Designing a nanobody against ribonuclease P protein subunit rpr2-like from Ostreidae

Target sequence, possibly one domain of the protein: MRKGVAAVEKRISYLFQLAHLCITSKDVDKDMCRYHVRNLKRISKKNVIRLHPDIKRKLCKHCDLLLYAGITAKVRVSKRPQRAVNVQCIECKSVKKYPCTNPEYKLWIEKCQDGKE

Starting nanobody, numbered sequentially along the chain: QVQLVESGGGLVQPGGSLRLSCAASGFTFEFYRMAWFRQAPGKEREGVSWLNLFFGRTTYVDSVKDRFTISRHNANNTVYLQMNMLKPEDTAIYYCAASEFINDDYGPDGFDYWGQGTQVTVSS

Predicted complex (target, then binder):
């Protein structure tokens, strides 16, 4: 068992929580959010630690902003040519499409689009 | 706020299977970890299985390894415990528990939220 891995994982999770705080606080600080996201990505890569795909999808690949529906991301459902969830970063305007043909299936970001926690 | 509701317990013969469900609500998924605990009559509550939601990692106590599987359903925020090859020693009240990920105490005192429990009885 590697004790150093547990400490690195706690640091990665902590940086994610800081990034989340930066965009959910009263005074949104997008630059600080990106700083924390860039740090956690660097640490994850250096230590070869995989994040759950649902967490990775919350991190904009283009500009490293934490994607939070209603604050930093716009979520749209498109029905043509097939049902898909479109997630757009409001800063860099990049869009990711997540195909979904099951109307009961919800991506992680759909669960957060009410902005309540 | 955080609510955990277990279901799926019952009476089963040795060698049988049960699947427990824990419906969770009221928390930010990526900040929490989930676990199953159990308590046999006259015994202290003990950990059975742990699920780290942020890294997608599972852990089991040795006595249930290869027989029990913890998993989750993304759409419903439901955590499952599939219990196979059940033994009389597995008889207990099973509890679903949750805590924030940064808390790394894996014992009962490390978990803030608990369900009411579901009885599992393994007997012939």
């Amino acid at each position: 068992m590697r004790k150093g891995v547990a400490a690195v994982e706690k640091r990665i999770s902590y940086l994610f929580q800081l990034a989340h705080l930066c965009i959910t606080s009263k005074d949104v600080d997008k630059d600080m959010c990106r700083y924390h996201v860039r740090n956690l990505k660097r640490i994850s890569k250096k230590n070869v630690i995989r994040l759950h795909p649902d967490i990775k999808r919350k991190l904009c690949k283009h500009c490293d902003l934490l994607l939070y529906a209603g604050i930093t991301a716009k979520v749209r459902v498109s029905k043509r040519p097939q049902r898909a969830v479109n997630v757009q970063c409001i800063e860099c305007k990049s869009v990711k499409k997540y195909p979904c043909t099951n109307p009961e299936y919800k991506l992680w970001i759909e669960k957060c689009q009410d902005g309540k926690e | 706020q955080v609510q955990l509701v277990e279901s799926g317990g019952g009476l089963v013969q040795p060698g049988g299977s049960l699947r427990l469900s824990c419906a969770a609500s009221g928390f930010t998924f990526e900040f929490y970890r989930m676990a199953w605990f159990r308590q046999a009559p006259g015994k202290e509550r003990e950990g059975v299985s742990w699920l780290n939601l942020f890294f997608g990692r599972t852990t089991y106590v040795d006595s249930v390894k290869d027989r029990f599987t913890i998993s989750r359903h993304n759409a419903n925020n439901t955590v499952y415990l599939q219990m196979n090859m059940l033994k009389p020693e597995d008889t207990a009240i099973y509890y679903c528990a949750a805590s924030e990920f940064i808390n790394d105490d894996y014992g009962p005192d490390g978990f803030d939220y608990w369900g009411q429990g579901t009885q599992v009885t393994v007997s012939s």

All structures and binding changes here are computational predictions, not measurements.

1. The first candidate combines F55L in CDR2 with I102K in CDR3. The binder's Phe55 rests against target Glu9, Ile12, Ile49 and Leu51, while its Ile102 grazes target Lys10, Tyr14 and Gln17. Which is predicted to bind more tightly, the candidate or the starting design? The starting design. The candidate cannot be placed reliably. Leucine may underfill the hydrophobic patch, or lysine may be repelled by target Lys10.

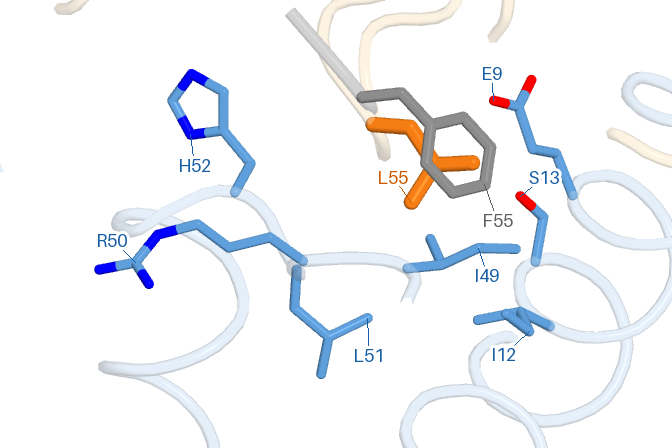
F55L near target Glu9, Ile12, Ile49 and Leu51, with the old side chain gray, the new one orange and target residues blue. In every panel, a dashed line is a polar contact in that particular model; a bond that most other predictions lack is treated as absent in the text.

2. F31Y in CDR1 comes with F54W in CDR2. Binder Phe31 contacts target Phe16, Gln17 and His20. Binder Phe54 lies against target Ile12, Ser13, Phe16, Leu51 and Ile55, and makes a backbone-to-backbone hydrogen bond with target His52. What is the predicted impact on binding? Negative, most likely. No dependable pose emerges. Both side chains grow, and either could crowd its site.

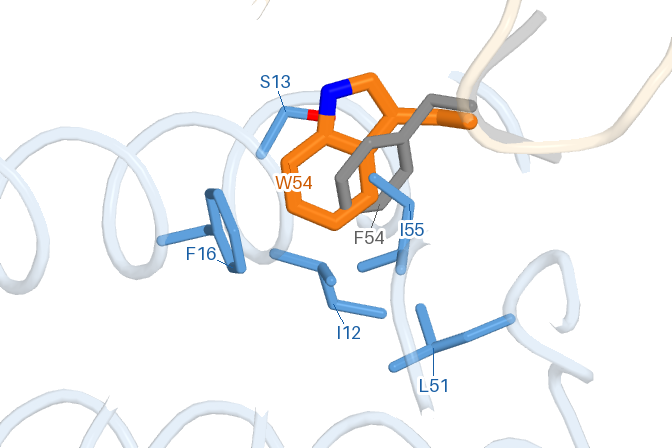
F54W among target Ile12, Ser13, Phe16, Leu51 and Ile55.

3. L53A and F55P both alter CDR2, where Leu53 brushes target His52 and Phe55 covers target Ile12, Ile49 and Leu51. Is the pair predicted to be harmful or helpful? Harmful, apparently. The binding mode becomes uncertain. Both substitutions remove hydrophobic surface, and proline may also distort the backbone beside the hydrogen bond to target His52.

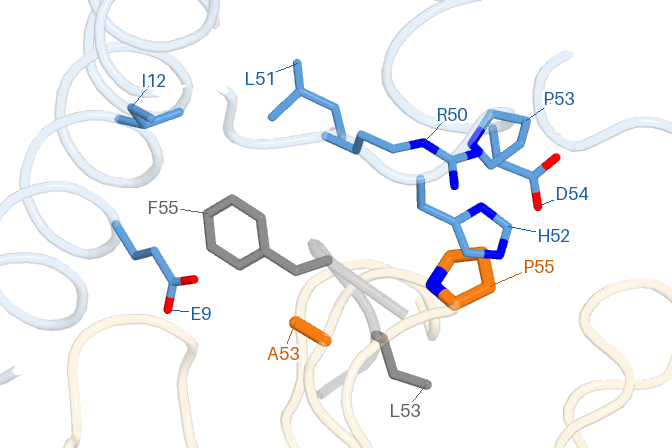
F55P and L53A laid onto the earlier pose, near target Ile12, Leu51 and His52.

4. G56R replaces a CDR2 glycine that only just reaches target His52. Does the candidate or the best design so far have the stronger predicted binding? The best design so far. Arginine yields no clear pose. The loop may need glycine's small size or its freedom to adopt unusual backbone angles.

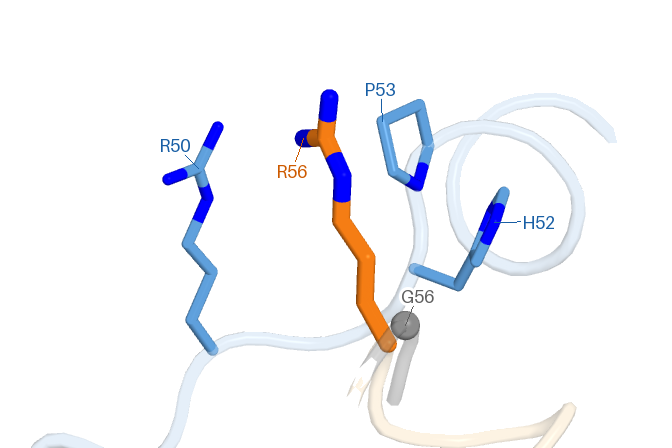
G56R beside target Arg50, His52 and Pro53.

5. F55K and I102R put positive charges in place of the binder's ring on target Ile12, Ile49 and Leu51 and its light contact with target Lys10, Tyr14 and Gln17. How is binding expected to respond? Unfavorably, most likely. The complex cannot be modelled with confidence. Burying lysine on a hydrophobic patch is costly, and arginine may repel target Lys10, though the effects cannot be separated.

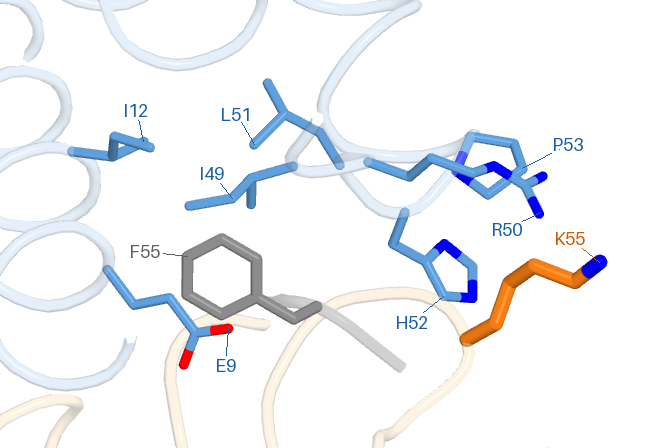
F55K laid onto the earlier pose, near target Glu9, Ile12, Ile49 and Leu51.

6. F54M changes the binder ring that sits among target Ile12, Ser13, Phe16, Leu51 and Ile55. Does it hurt or help predicted binding? It appears to help, and is carried forward. The pose shifts, with Met54 contacting target Ser13, Phe16 and Ile55 and keeping the backbone bond to His52. Its predecessor's packing on target Ile12 and Leu51 is lost, as is that of binder Glu30 on target Lys58. A flexible hydrophobic chain may simply fit here more easily than a rigid ring.

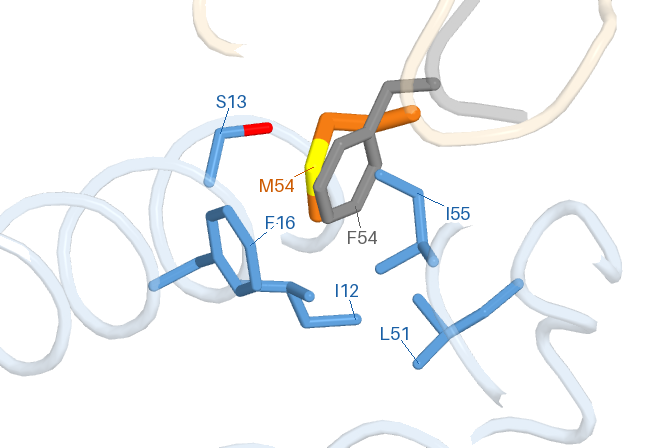
F54M among target Ile12, Ser13, Phe16, Leu51 and Ile55.

7. L53V shortens a binder side chain that now skims target His52 and Ile55. Compare the candidate with the best design so far: which is predicted to hold the target more tightly? The best design so far. The candidate has no trustworthy pose, a result that such marginal contacts do not explain.

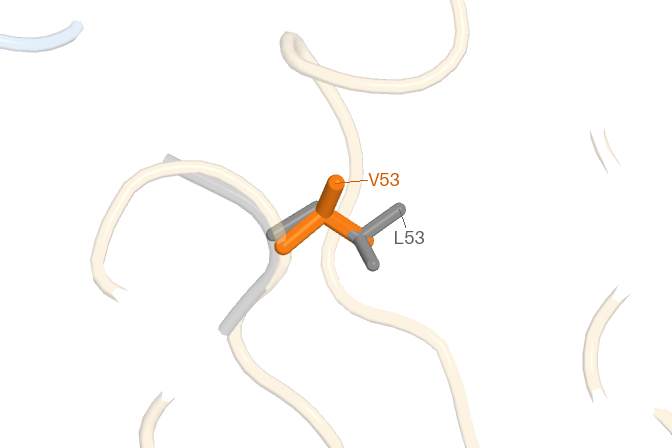
L53V, with no target residue close enough to be drawn.

8. R57D reverses the charge of a CDR2 residue that forms a salt bridge with target Glu9. How would you describe the predicted effect? Probably negative. No convincing complex is found. Aspartate cannot keep the salt bridge and would likely repel the glutamate.

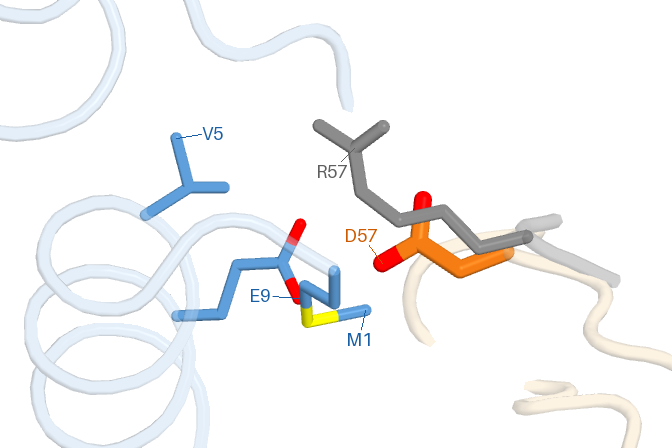
R57D laid onto the earlier pose, near target Met1, Val5 and Glu9.

9. T28E in CDR1 accompanies F55Y. Binder Thr28 lightly touches target His20, and Phe55 still lies on target Glu9, Ile12, Ile49 and Leu51. Are these substitutions helpful or harmful in the model? Very harmful, apparently. The candidate's placement is unresolved. The tyrosine hydroxyl may suit the hydrophobic patch poorly, but the new glutamate could equally be responsible.

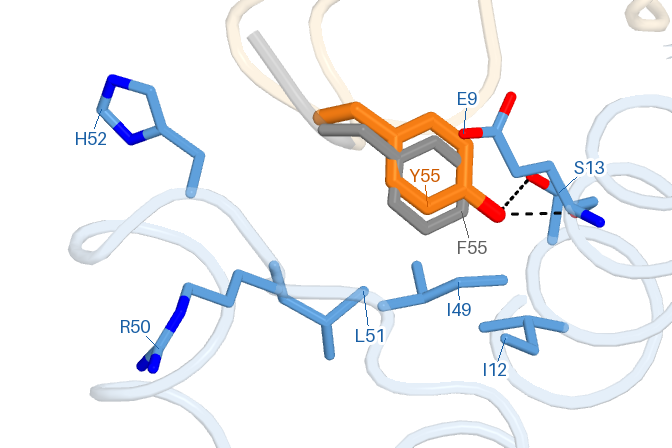
F55Y near target Glu9, Ile12, Ile49 and Leu51.

10. M54Y returns a ring to the binder position that contacts target Ser13, Phe16 and Ile55 and hydrogen-bonds to the His52 backbone. Which residue gives tighter predicted binding? Methionine, by a wide margin. Tyrosine leaves the pose in doubt. Together with the phenylalanine and tryptophan candidates, this suggests a site with limited room for rigid bulk.

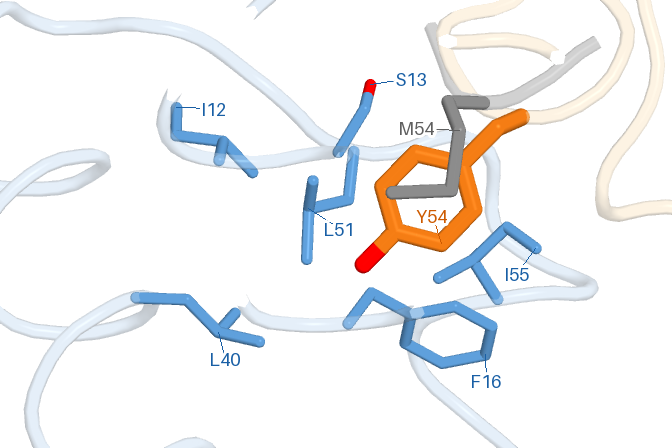
M54Y laid onto the earlier pose, among target Ile12, Phe16, Leu51 and Ile55.

11. R33N in CDR1 is paired with L53V. Binder Arg33 has no lasting target contact, and Leu53 skims target His52 and Ile55. What impact on binding is expected? A positive one, most likely, and both are kept. Neither position changes its contacts. Elsewhere, binder Glu30 packs against target Lys58 again, Ala75 meets target Tyr105, and the Glu100 backbone hydrogen-bonds to target Gln17, while binder Tyr32 leaves target Phe16. Since L53V alone fared worse, R33N seems to make the difference, perhaps by letting the loops settle differently, though it may need valine alongside it.

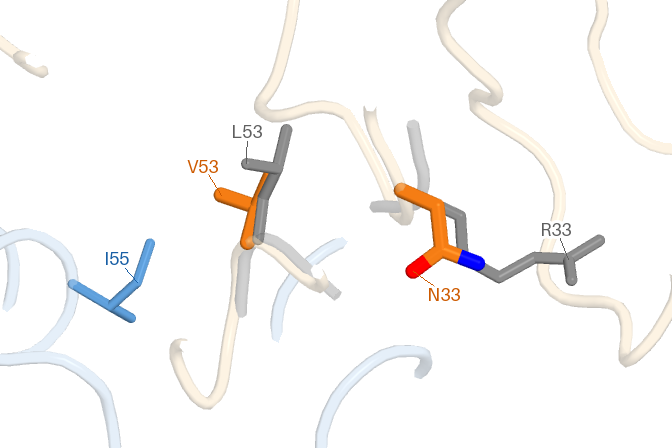
L53V and R33N, with target Ile55 drawn.

12. F101P replaces a CDR3 residue that touched target Ser13 in the starting design but now has no consistent contact. Is it predicted to be harmful or helpful? Helpful, it seems, so it stays. Pro101 packs against target Gln17 and the pose shifts. Binder Thr28 gains a hydrogen bond to target Tyr68, and binder Phe31 settles on target Phe16 and His20. Binder Phe29, Tyr32 and Asn74 lose their packing on target His20, Ser13 and Asp54, respectively. Proline may hold CDR3 in a shape that fits the target helix.

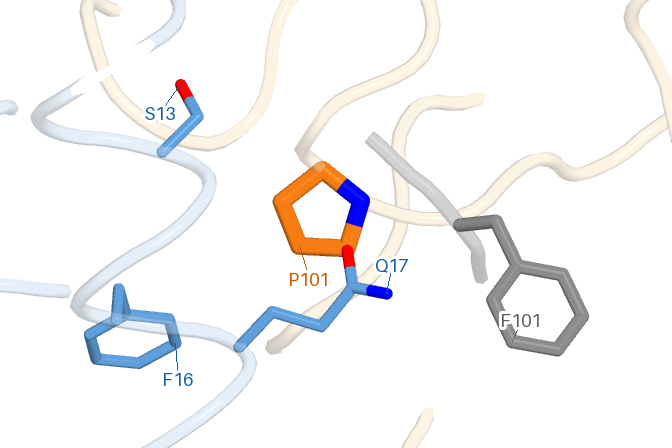
F101P near target Ser13, Phe16 and Gln17, with the old binder laid onto the new pose.

13. P101Y puts an aromatic residue where the binder's proline meets target Gln17. Is the candidate or the best design so far predicted to bind better? The best design so far, by a long way. No reliable pose is found. As with phenylalanine, the large ring and freer backbone probably suit this spot less than compact proline.

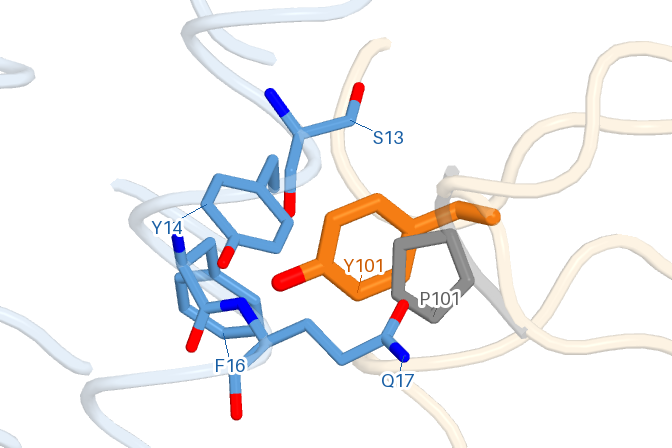
P101Y laid onto the earlier pose, near target Ser13, Tyr14, Phe16 and Gln17.

14. I102L and D104N both change CDR3. Ile102 now packs against target Lys10, Tyr14 and Gln17, with a backbone hydrogen bond to Gln17. Binder Asp104 rests against target Lys10 and forms a salt bridge with it. How would you describe the predicted impact? Strongly negative, most likely. Leu102 retains only target Tyr14, Asn104 scarcely reaches target Lys10, and binder Pro101 loses target Gln17. The missing charge and the altered branching may each loosen the loop.

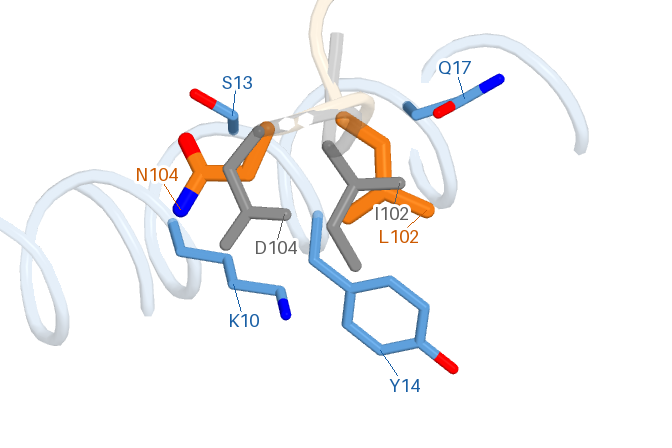
I102L and D104N beside target Lys10, Ser13, Tyr14 and Gln17.

15. F31Y, this time alone, adds a hydroxyl to the binder ring now surrounded by target Phe16, His20, Lys58, Leu66 and Tyr68. Does it help or harm predicted binding? It appears to harm it. Tyr31 loses target Leu66 but keeps the other contacts, suggesting that the hydrophobic part of this site accommodates a hydroxyl poorly.

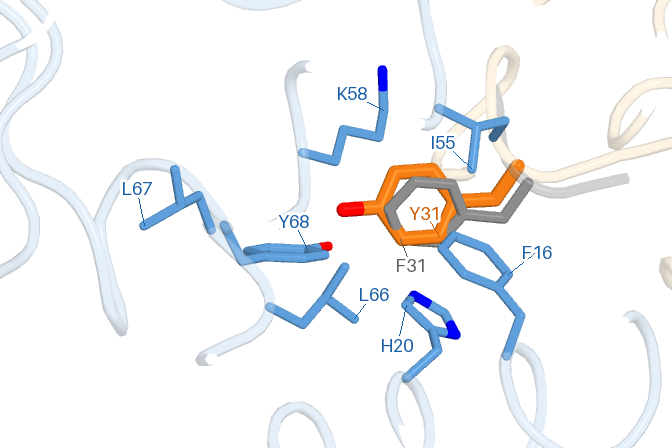
F31Y among target Phe16, His20, Lys58, Leu66 and Tyr68.

16. E100P and Y106R come together in CDR3. Binder Glu100 packs against and hydrogen-bonds to target Gln17, while Tyr106 makes no persistent target contact. Which is predicted to bind more tightly, the candidate or the best design so far? The candidate, so both substitutions are carried forward. Pro100 only grazes target Gln17 and Arg106 has no stable contact, so contacts do not explain the gain. A stiffer loop is plausible, but neither substitution can be credited alone.

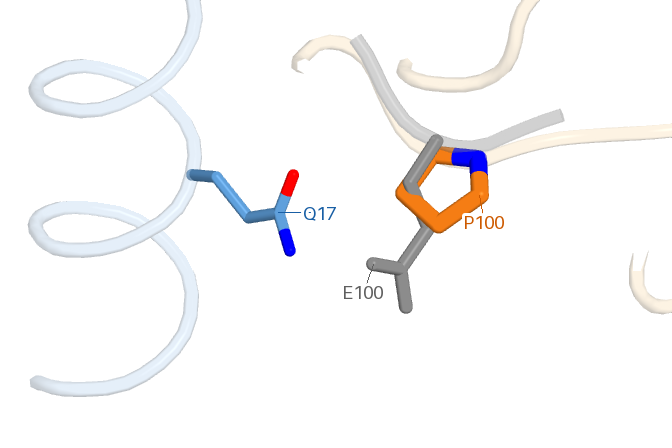
E100P beside target Gln17.

17. G56T adds a branched side chain where the binder's glycine brushes target His52. What is the expected effect on binding? Very negative, most likely. Thr56 packs against target His52 and the binder's Pro101 backbone gains a hydrogen bond to target Ser13, but binder Thr28 loses its packing and hydrogen bond with target His20. As with arginine, a side chain here may strain CDR2, and the added contacts evidently do not compensate.

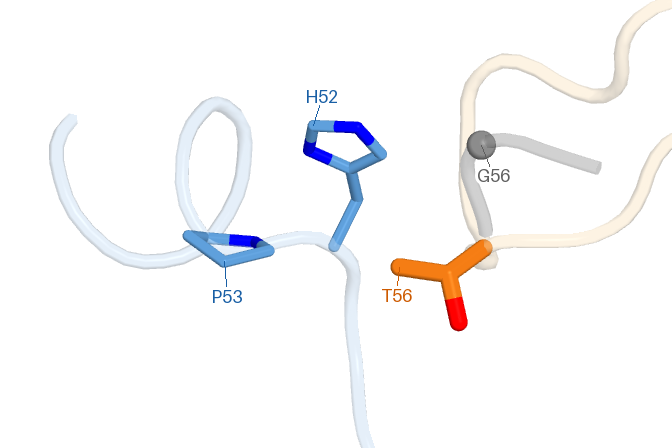
G56T beside target His52 and Pro53.

18. F31L and F55L replace the binder rings lying on target Phe16, His20, Lys58, Leu66 and Tyr68 and on target Glu9, Ile12, Ile49 and Leu51, respectively. Is the pair harmful or helpful to predicted binding? Severely harmful, apparently. The candidate has no well-defined pose. Leucine is hydrophobic but may be too small to replace a flat ring at one or both sites.

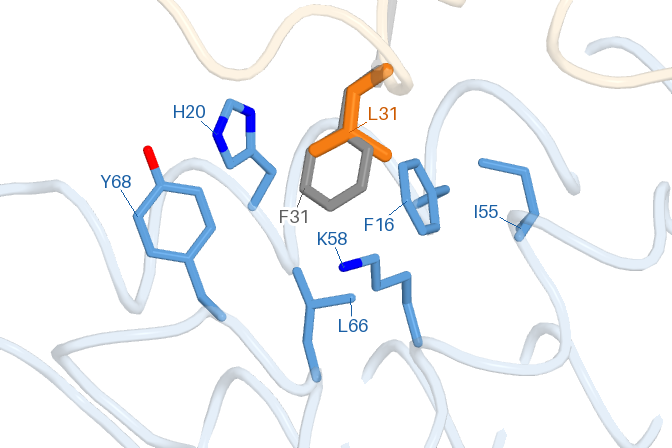
F31L laid onto the earlier pose, among target Phe16, His20, Leu66 and Tyr68.

The best design overall is candidate 16, carrying R33N, L53V, F54M, E100P, F101P and Y106R. It is predicted to bind far better than the starting design, with a confidently modelled interface.

Final sequence: QVQLVESGGGLVQPGGSLRLSCAASGFTFEFYNMAWFRQAPGKEREGVSWLNVMFGRTTYVDSVKDRFTISRHNANNTVYLQMNMLKPEDTAIYYCAASPPINDDRGPDGFDYWGQGTQVTVSS

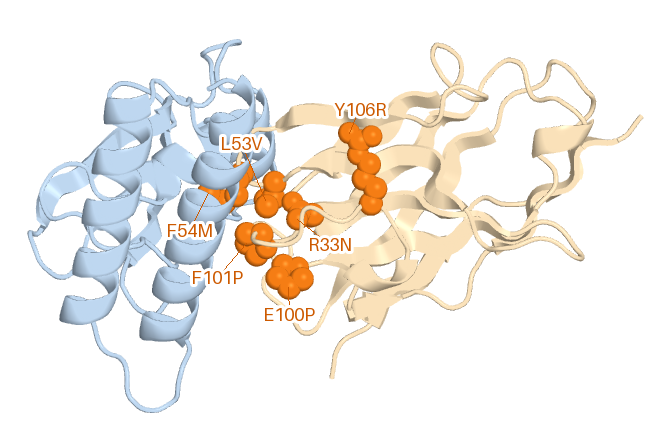
The final complex, with the target pale blue, the binder pale orange and side chains that differ from the start as orange spheres.

What does this target want from a binder? In CDR1, the predictions favor phenylalanine at 31, against target Phe16, His20, Leu66 and Tyr68. Nearby, binder Thr28 hydrogen-bonds to target His20 and Tyr68, and binder Glu30 pairs with target Lys58, though neither is tested alone.

In CDR2, they favor flexible methionine at 54, with its backbone bonded to target His52, glycine at 56, and positive arginine at 57 opposite target Glu9. Phenylalanine at 55 covers target Ile12, Ile49 and Leu51. Every candidate replacing it fares worse, although each also carries another substitution.

In CDR3, they favor compact proline at 101 against target Gln17, isoleucine at 102 along target Lys10, Tyr14 and Gln17, and negative aspartate at 104 opposite target Lys10, the last two supported only in paired substitutions. Asn33 with Val53, and Pro100 with Arg106, are favored as binder pairs despite little direct contact.

The predictions argue against aromatic rings at binder positions 54 and 101, a hydroxyl on the ring at 31, side chains at 56, and giving up the charges that face target Glu9 and Lys10.